# A nanobody on an anti-sigma factor antagonist: notes from the helical face

## The surface being covered

The target is an anti-sigma factor antagonist from Thermomonosporaceae, and the sequence used may be one domain of it. Proteins of this family help bacteria release sigma factors from their inhibitors.

Target sequence: MPHGAGEPADTTPPDPLRIRSGTRGPCLVVAAEGELTILTADLLREHVLADMRALTGPPLVVLDVGEVSFCDSSGLNALIVLWKAAHRADGELVLARPERRFRTIIERSGLDRHLIAHPSADEAVEALTRR

The binder is a nanobody, numbered here sequentially along the chain rather than by an antibody scheme.

Starting nanobody: QVQLVESGGGLAKPGGSLRLSCVATGTISNFLSMGWYRQAPGKDRELVAEILILGGTNYADSVKGRFTISRDDAKNAVYLQMSDLKSEDTAVYYCNIEELGRRRRRSGLTDYWGQGTRVTVSS

Predicted structure:
Amino acid sequence: MPHGAGEPADTTPPDPLRIRSGTRGPCLVVAAEGELTILTADLLREHVLADMRALTGPPLVVLDVGEVSFCDSSGLNALIVLWKAAHRADGELVLARPERRFRTIIERSGLDRHLIAHPSADEAVEALTRR
Amino acid sequence: QVQLVESGGGLAKPGGSLRLSCVATGTISNFLSMGWYRQAPGKDRELVAEILILGGTNYADSVKGRFTISRDDAKNAVYLQMSDLKSEDTAVYYCNIEELGRRRRRSGLTDYWGQGTRVTVSS
């Protein structure tokens, strides 16, 4: 997947969020690096929604956030939207490798029992494929 | 059992305003989102605006700055204030509330939908 999407060419600033997508077995694995804020949340949301629409059947999504250094309420809103989209399609979305601050935000929002986190992408993929 | 009752649709001129209302009957104990979707003839249903459990709002790009979503918890209501209406806003508008499930391995959402209220913007 290309980076820097949506920006005009010649004077592009560095992306504050980088996104890579791929598949492992039946799972869509999306890795994000950088900050999830009001400036970047739409980029992540649109990218993952497009990836899910390209799948056949219920989406099984692992969102690897191990390289996400900061997430505010805009980032959480995007994650909620993505989680909803996966469930509406009879799929599932889980997180992999959230850092302690990231986990704390999810727990304080009351979403930790629904937006499930795994310590690695491999474990997340295994959990979704056993279902 | 939860039912959604919509009101406020109708005919408007371009540049005009309408206020859509949606009142939930029954108890919603664990909502994830409340919002409005619309469907124009021949098009897929699309999100217009929503309020998420943490208070964040999302708007379709086509309505940003013109529409405002709000809620009134005491009345179990969600509202869509539509201003500067355009012909492209003509559609059936549906109220949606999503409730979180309680079990990890089951579908995590229960969707409630209204019957829809028609908005027509024409000169």
């Amino acid at each position: 997947m290309p980076h820097g999407a949506g920006e005009p060419a010649d004077t592009t600033p560095p992306d504050p969020l980088r996104i890579r997508s791929g598949t492992r077995g039946p799972c869509l694995v999306v890795a994000a690096e950088g900050e999830l804020t009001i400036l970047t949340a739409d980029l992540l949301r649109e990218h993952v929604l497009a990836d899910m629409r390209a799948l056949t059947g219920p989406p099984l999504v692992v969102l690897d956030v191990g390289e996400v250094s900061f997430c505010d309420s805009s980032g959480l809103n995007a994650l909620i939207v993505l989680w909803k989209a996966a469930h509406r399609a009879d799929g599932e979305l889980v997180l992999a490798r959230p850092e302690r601050r990231f986990r704390t935000i999810i727990e304080r929002s009351g979403l930790d029992r629904h937006l499930i986190a795994h310590p690695s992408a491999d474990e997340a993929v295994e959990a979704l494929t056993r279902r | 059992q939860v039912q959604l009752v919509e009101s406020g649709g109708g005919l408007a001129k371009p540049g005009g305003s309408l206020r859509l209302s949606c009142v939930a009957t029954g108890t919603i104990s664990n909502f994830l989102s409340m919002g409005w979707y619309r469907q124009a003839p021949g098009k897929d249903r699309e999100l217009v605006a929503e309020i998420l459990i943490l208070g964040g709002t999302n708007y379709a790009d086509s309505v940003k700055g013109r529409f405002t979503i709000s809620r009134d918890d005491a009345k179990n209501a969600v509202y869509l204030q539509m201003s500067d209406l355009k012909s492209e806003d003509t559609a059936v508008y549906y109220c949606n509330i999503e409730e979180l499930g309680r079990r990890r391995r089951r579908s995590g959402l229960t969707d409630y939908w209204g019957q829809g209220t028609r908005v027509t913007v024409s000169s």

The nanobody covers a largely helical face of the target. At one side is a greasy patch, where the binder's L52 and L54 (CDR2) lie against the target's L76, N77, I80 and S109. In the middle sits the target's W83, met by the binder's L32 (CDR1), L100 and L109 (both CDR3). Beside it is a basic stretch, the target's K84 and R88, faced by the binder's acids E50 and E98, with S33 and Y37 adding hydrogen bonds. Every structure and every outcome below is computed, not measured; the effects on binding are plausible, but they remain predictions.

## The greasy patch and its surroundings

The first step is L54F+S107P. In CDR2, L54 rests on the target's L76, I80 and S109; in CDR3, S107 has no lasting contact with the target. The pair comes out ahead in the prediction, and both substitutions are carried forward. F54 keeps the old contacts and adds the target's I105 and L111, while its backbone hydrogen-bonds to N77. P107 now lies against the target's R113 and H114. A larger hydrophobic side chain probably fills the greasy patch better, but the two substitutions are not separated here.

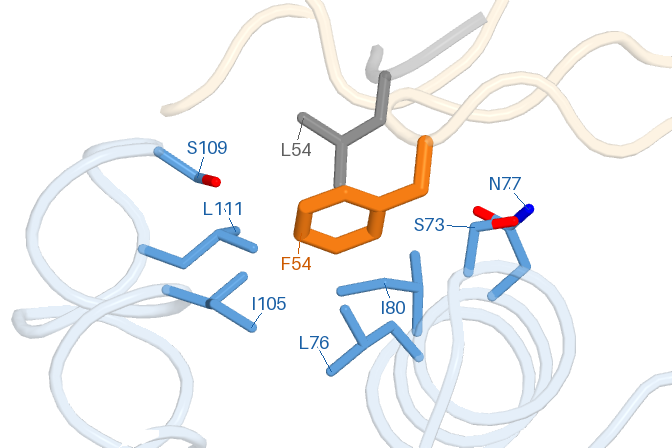
Close-up of L54F, with the old side chain in gray, the new one in orange and target residues including L76, I80, S109 and L111 in blue. Only one of the repeated predictions is pictured each time, with dashes for its possible hydrogen bonds; the text follows the consensus of the predictions, so the two can differ.

The next step is L32W, in CDR1. L32 lies against the target's I80, W83 and K84, a mostly hydrophobic setting where an aromatic ring might seem at home. The variant comes out far behind the running best in the prediction, and L32 stays. The model does not settle on a reliable arrangement, so no new contacts can be read. Tryptophan's extra bulk may be more than this spot accepts.

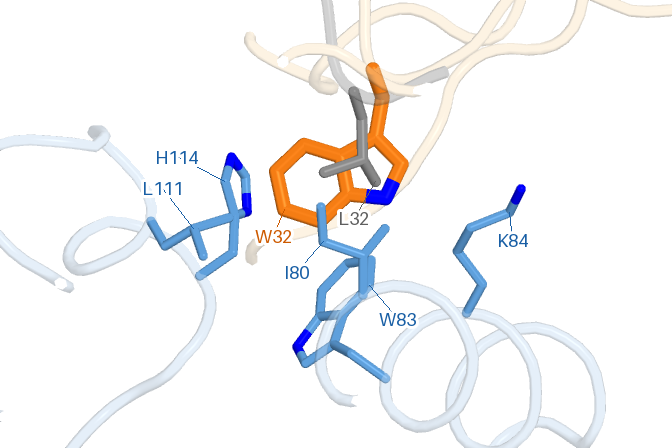
Close-up of L32W beside the target's I80, W83 and K84.

P107L then revisits the proline in CDR3, which touches the target's R113 and H114. In the prediction, leucine comes out far behind, so P107 is kept. Again the modelled placement is too uncertain to interpret. Leucine is hydrophobic too, so greasiness alone is probably not what matters here; proline's stiffness may contribute.

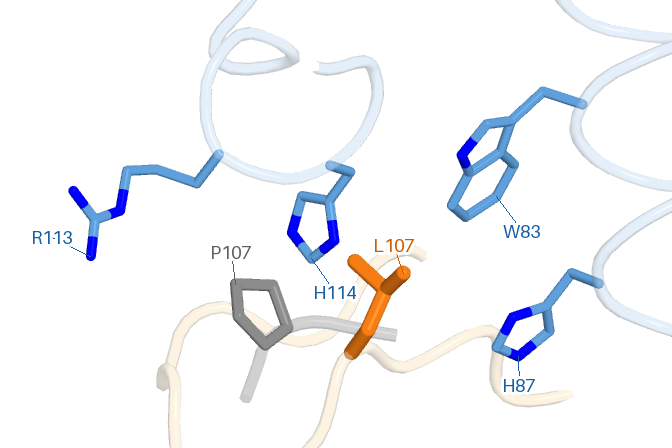
Close-up of P107L near the target's R113 and H114.

I53W turns to the CDR2 residue next to F54. I53 makes only light contact with the target's N77, I80 and S109, which could suggest room for something larger. The prediction puts tryptophan far behind, and I53 remains. No dependable pose emerges for W53. Its size is a likely problem, though without a trustworthy pose that stays a guess.

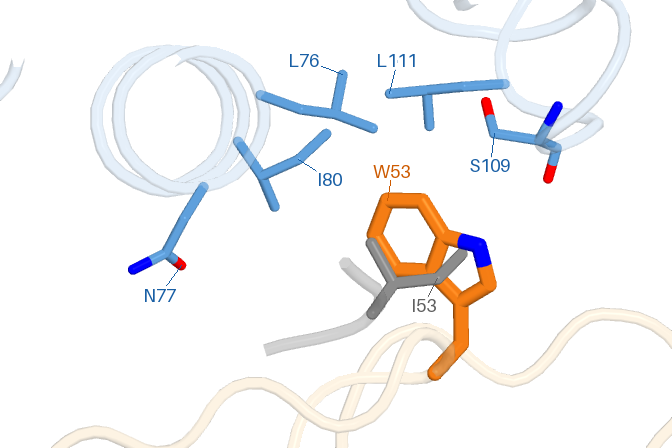
Close-up of I53W near the target's N77, I80 and S109.

## Around the target's L111 and H114

L100A trims a CDR3 side chain that, in the running best, lies against the target's L111 and H114. The smaller residue comes out ahead in the prediction and becomes part of the running best. A100 keeps H114 but gives up L111. In exchange, the binder's L32 and I53 both reach L111, and I53 also settles on I80, while P107 lets go of R113. Removing bulk at position 100 may let the neighboring loops sit closer to the target.

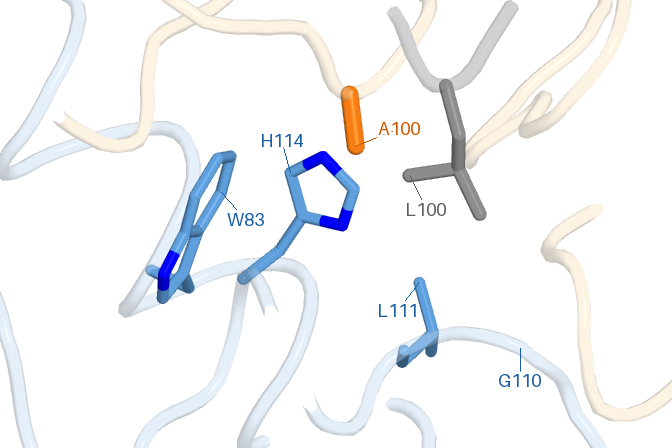
Close-up of L100A beside the target's W83, L111 and H114.

N30D puts an acid in CDR1, where N30 only grazes the target's G110 and H114. This single substitution comes out behind in the prediction and is not kept. D30 does form a salt bridge with the target's R113 and lies against H114. But L32 and I53 lose their contact with L111, and the backbone of the binder's G101 loses its hydrogen bond to H114. The new charge pair may not repay those losses.

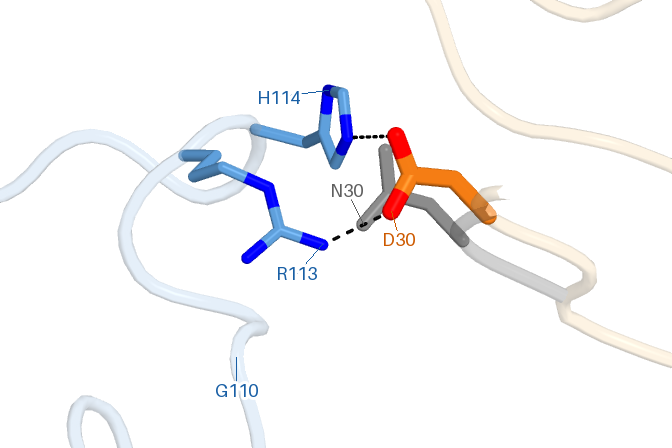
Close-up of N30D with the target's G110, R113 and H114.

N30D+G108V tries the same acid with a second substitution, in CDR3, where G108 lightly touches the target's W83 and H87. Together they come out ahead in the prediction, and both are carried forward. D30 again pairs with R113, and V108 has the same light contacts as the glycine. L32 and I53 still lose L111, and I53 loses I80 as well. The contacts do not show why the pair succeeds where N30D alone fell short, and G108V is not tested by itself.

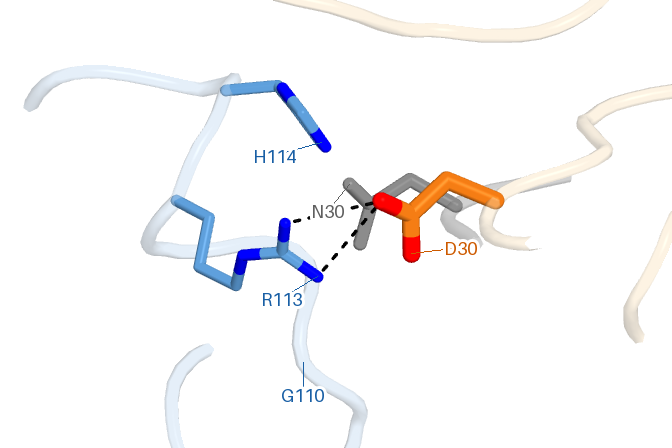
Close-up of N30D, from the step that also carries G108V, with the target's G110, R113 and H114.

## The N77 edge

G56D adds a charged side chain to CDR2, where G56 barely meets the target's N77. It comes out behind in the prediction, so the glycine stays. This happens even though D56 hydrogen-bonds to N77 and lies against it, and F54 gains contact with N77 too. The contacts alone do not explain the result.

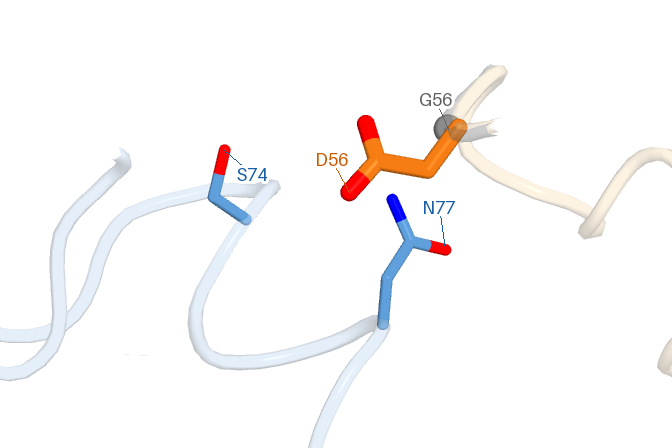
Close-up of G56D beside the target's S74 and N77.

F54Y+G56L changes two CDR2 positions at once. F54 lies against the target's L76, I80, S109 and L111, and G56 again only brushes N77. The pair comes out far behind in the prediction, and neither substitution is kept. The model offers no arrangement firm enough to read. Tyrosine brings a polar hydroxyl to a largely greasy patch, and leucine brings bulk to the glycine's place; either could be at fault, or both.

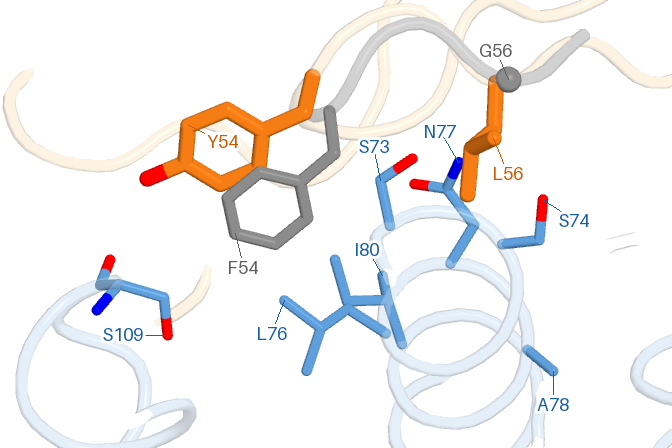
Close-up of F54Y+G56L, laid onto the earlier design's pose, near the target's L76, N77, I80 and S109.

## The target's R113 and V81

D30Y replaces the acid that forms a salt bridge with the target's R113. Tyrosine comes out behind in the prediction, and D30 is retained. Y30 lies against G110 and R113, and its side chain hydrogen-bonds to the backbone of G110. The binder's R102 also gains contacts, with D112 and R113, while E98 no longer lies against K84. Tyrosine is neutral, so it cannot replace the charge pairing with R113, which is a plausible reason for the loss.

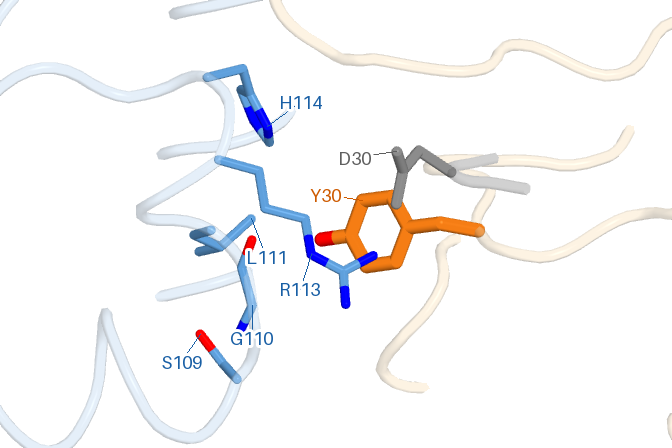
Close-up of D30Y with the target's G110, R113 and H114.

I28L+N58F+R105G touches all three loops. N58 in CDR2 lightly meets the target's R45 and V81, whereas I28 in CDR1 and R105 in CDR3 have no lasting contact. The trio comes out ahead in the prediction and is carried forward whole. F58 now rests on V81, a sensible match of hydrophobic surfaces. L28 and G105 still have no lasting contact. F58 is thus the only visible change at the interface, but the step does not show which substitution matters.

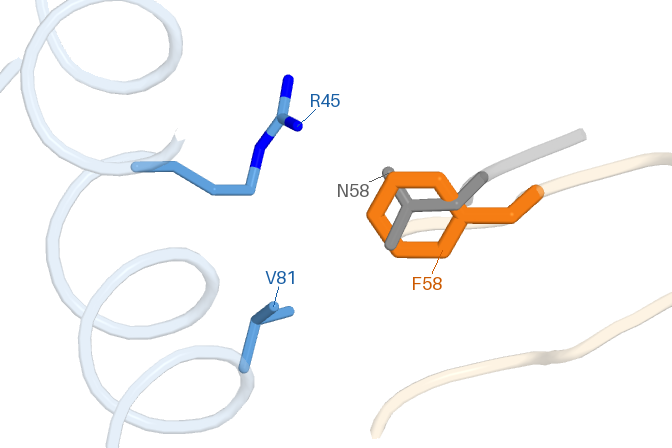
Close-up of N58F beside the target's R45 and V81.

## The basic stretch beside W83

E98H+L109Q alters two CDR3 anchors. E98 forms salt bridges with the target's K84 and R88, and L109 lies against W83, K84 and R88. The pair comes out far behind in the prediction, and both original residues stay. No pose is reliable enough to describe. Histidine lacks glutamate's negative charge and glutamine is more polar than leucine, so either change could weaken this region.

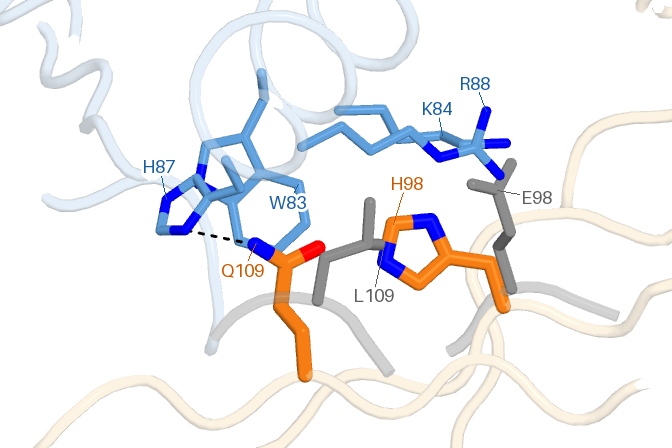
Close-up of E98H+L109Q with the target's W83, K84, H87 and R88.

G56A+G101W pairs a small change in CDR2 with a large one in CDR3. G56 barely meets the target's N77, and G101 only skims H114. Together they come out far behind in the prediction, and both glycines stay. A56 does lie against N77, but W101 finds no lasting contact. Elsewhere, P107 gains H87, while E98 loses its packing on K84 and L109 loses R88. A bulky tryptophan without a partner may disturb CDR3, though the two substitutions are not separated.

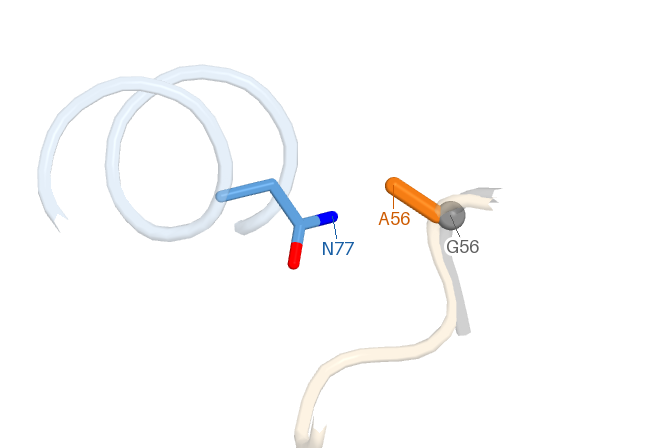
Close-up of G56A beside the target's N77.

L109I is a much gentler swap in CDR3. L109 lies against the target's W83, K84 and R88, and isoleucine is just as hydrophobic and close in size. Even so, it comes out far behind in the prediction, and L109 is kept. I109 holds all the old contacts and adds H87; P107 gains E92, and E98 loses its packing on K84. These modest shifts do not account for so large a drop.

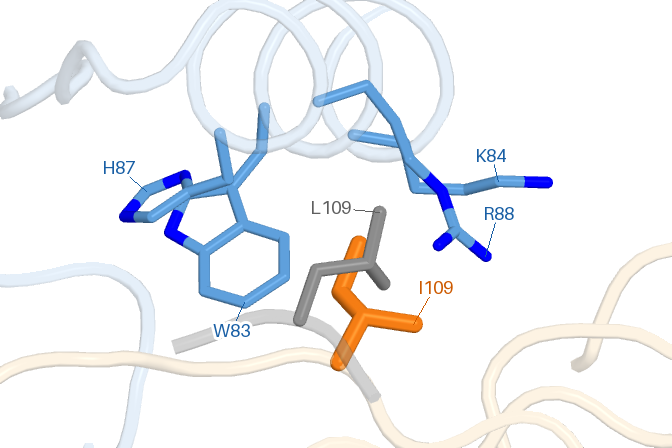
Close-up of L109I with the target's W83, K84, H87 and R88.

## Over the target's I80 and S109

I53R returns to CDR2, where I53 now has only slight contact with the target's I80. Arginine comes out ahead in the prediction and is carried forward. R53 itself still touches lightly, at N77, I80 and S109. Its neighbors change more: L52 gains V81, while F54 gains S73 and a backbone hydrogen bond to N77. The benefit may come through these neighbors, since R53 makes no strong contact of its own.

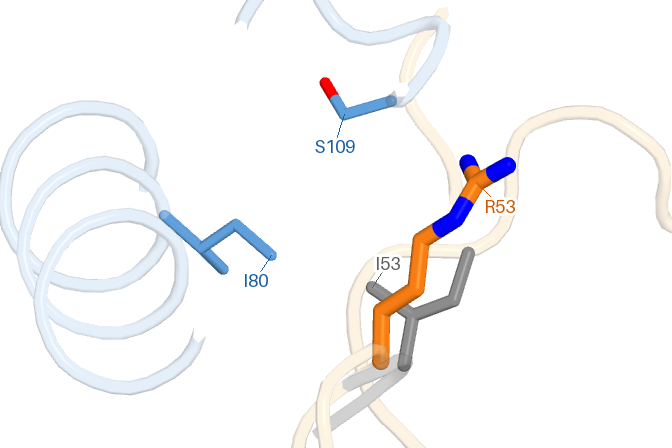
Close-up of I53R beside the target's I80 and S109.

## What this target wants from a binder

The I53R design is the overall best, and the prediction places it far ahead of the start, with a confident interface.

Final nanobody: QVQLVESGGGLAKPGGSLRLSCVATGTLSDFLSMGWYRQAPGKDRELVAEILRFGGTFYADSVKGRFTISRDDAKNAVYLQMSDLKSEDTAVYYCNIEEAGRRRGRPVLTDYWGQGTRVTVSS

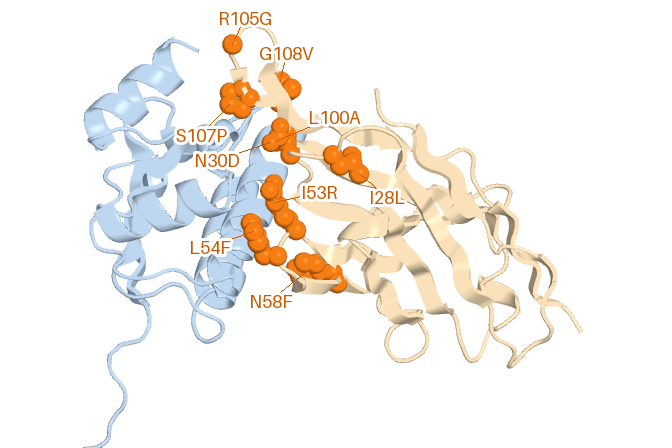
The whole final complex, with the target in pale blue, the binder in pale orange and the side chains that differ from the start as orange spheres.

The predictions favor a hydrophobic core flanked by acids. On the greasy patch, F54 covers the target's L76, I80, S109 and L111, with L52 beside it and F58 on V81. Phenylalanine looks suitable at 54 and 58, though each arrived with other substitutions. Around W83, leucine is favored at 32 and 109: tryptophan at 32 and even isoleucine at 109 come out far behind.

The basic residues call for negative charge. In the final model, E50 pairs with K84, E98 with K84 and R88, and D30 with R113. The support for D30 is conditional, because the aspartate came out ahead only alongside G108V. The case against replacing E98 rests on a step that also changed L109.

Space matters as much as contact. The predictions favor alanine over leucine at 100, proline over leucine at 107, and arginine over either isoleucine or tryptophan at 53. Glycine at 56 is the safest choice so far: aspartate alone falls behind, and alanine and leucine appear only in pairs that fall far behind. Bulk at 32 and 53 is best avoided, as is tryptophan at 101, with the caution that it was tried only with G56A.

One loose end remains: the binder's R106 sits close to the target's R131, and like charges repel. No step tests a replacement there. More broadly, an added contact, such as D56 with N77, does not guarantee a better predicted binder.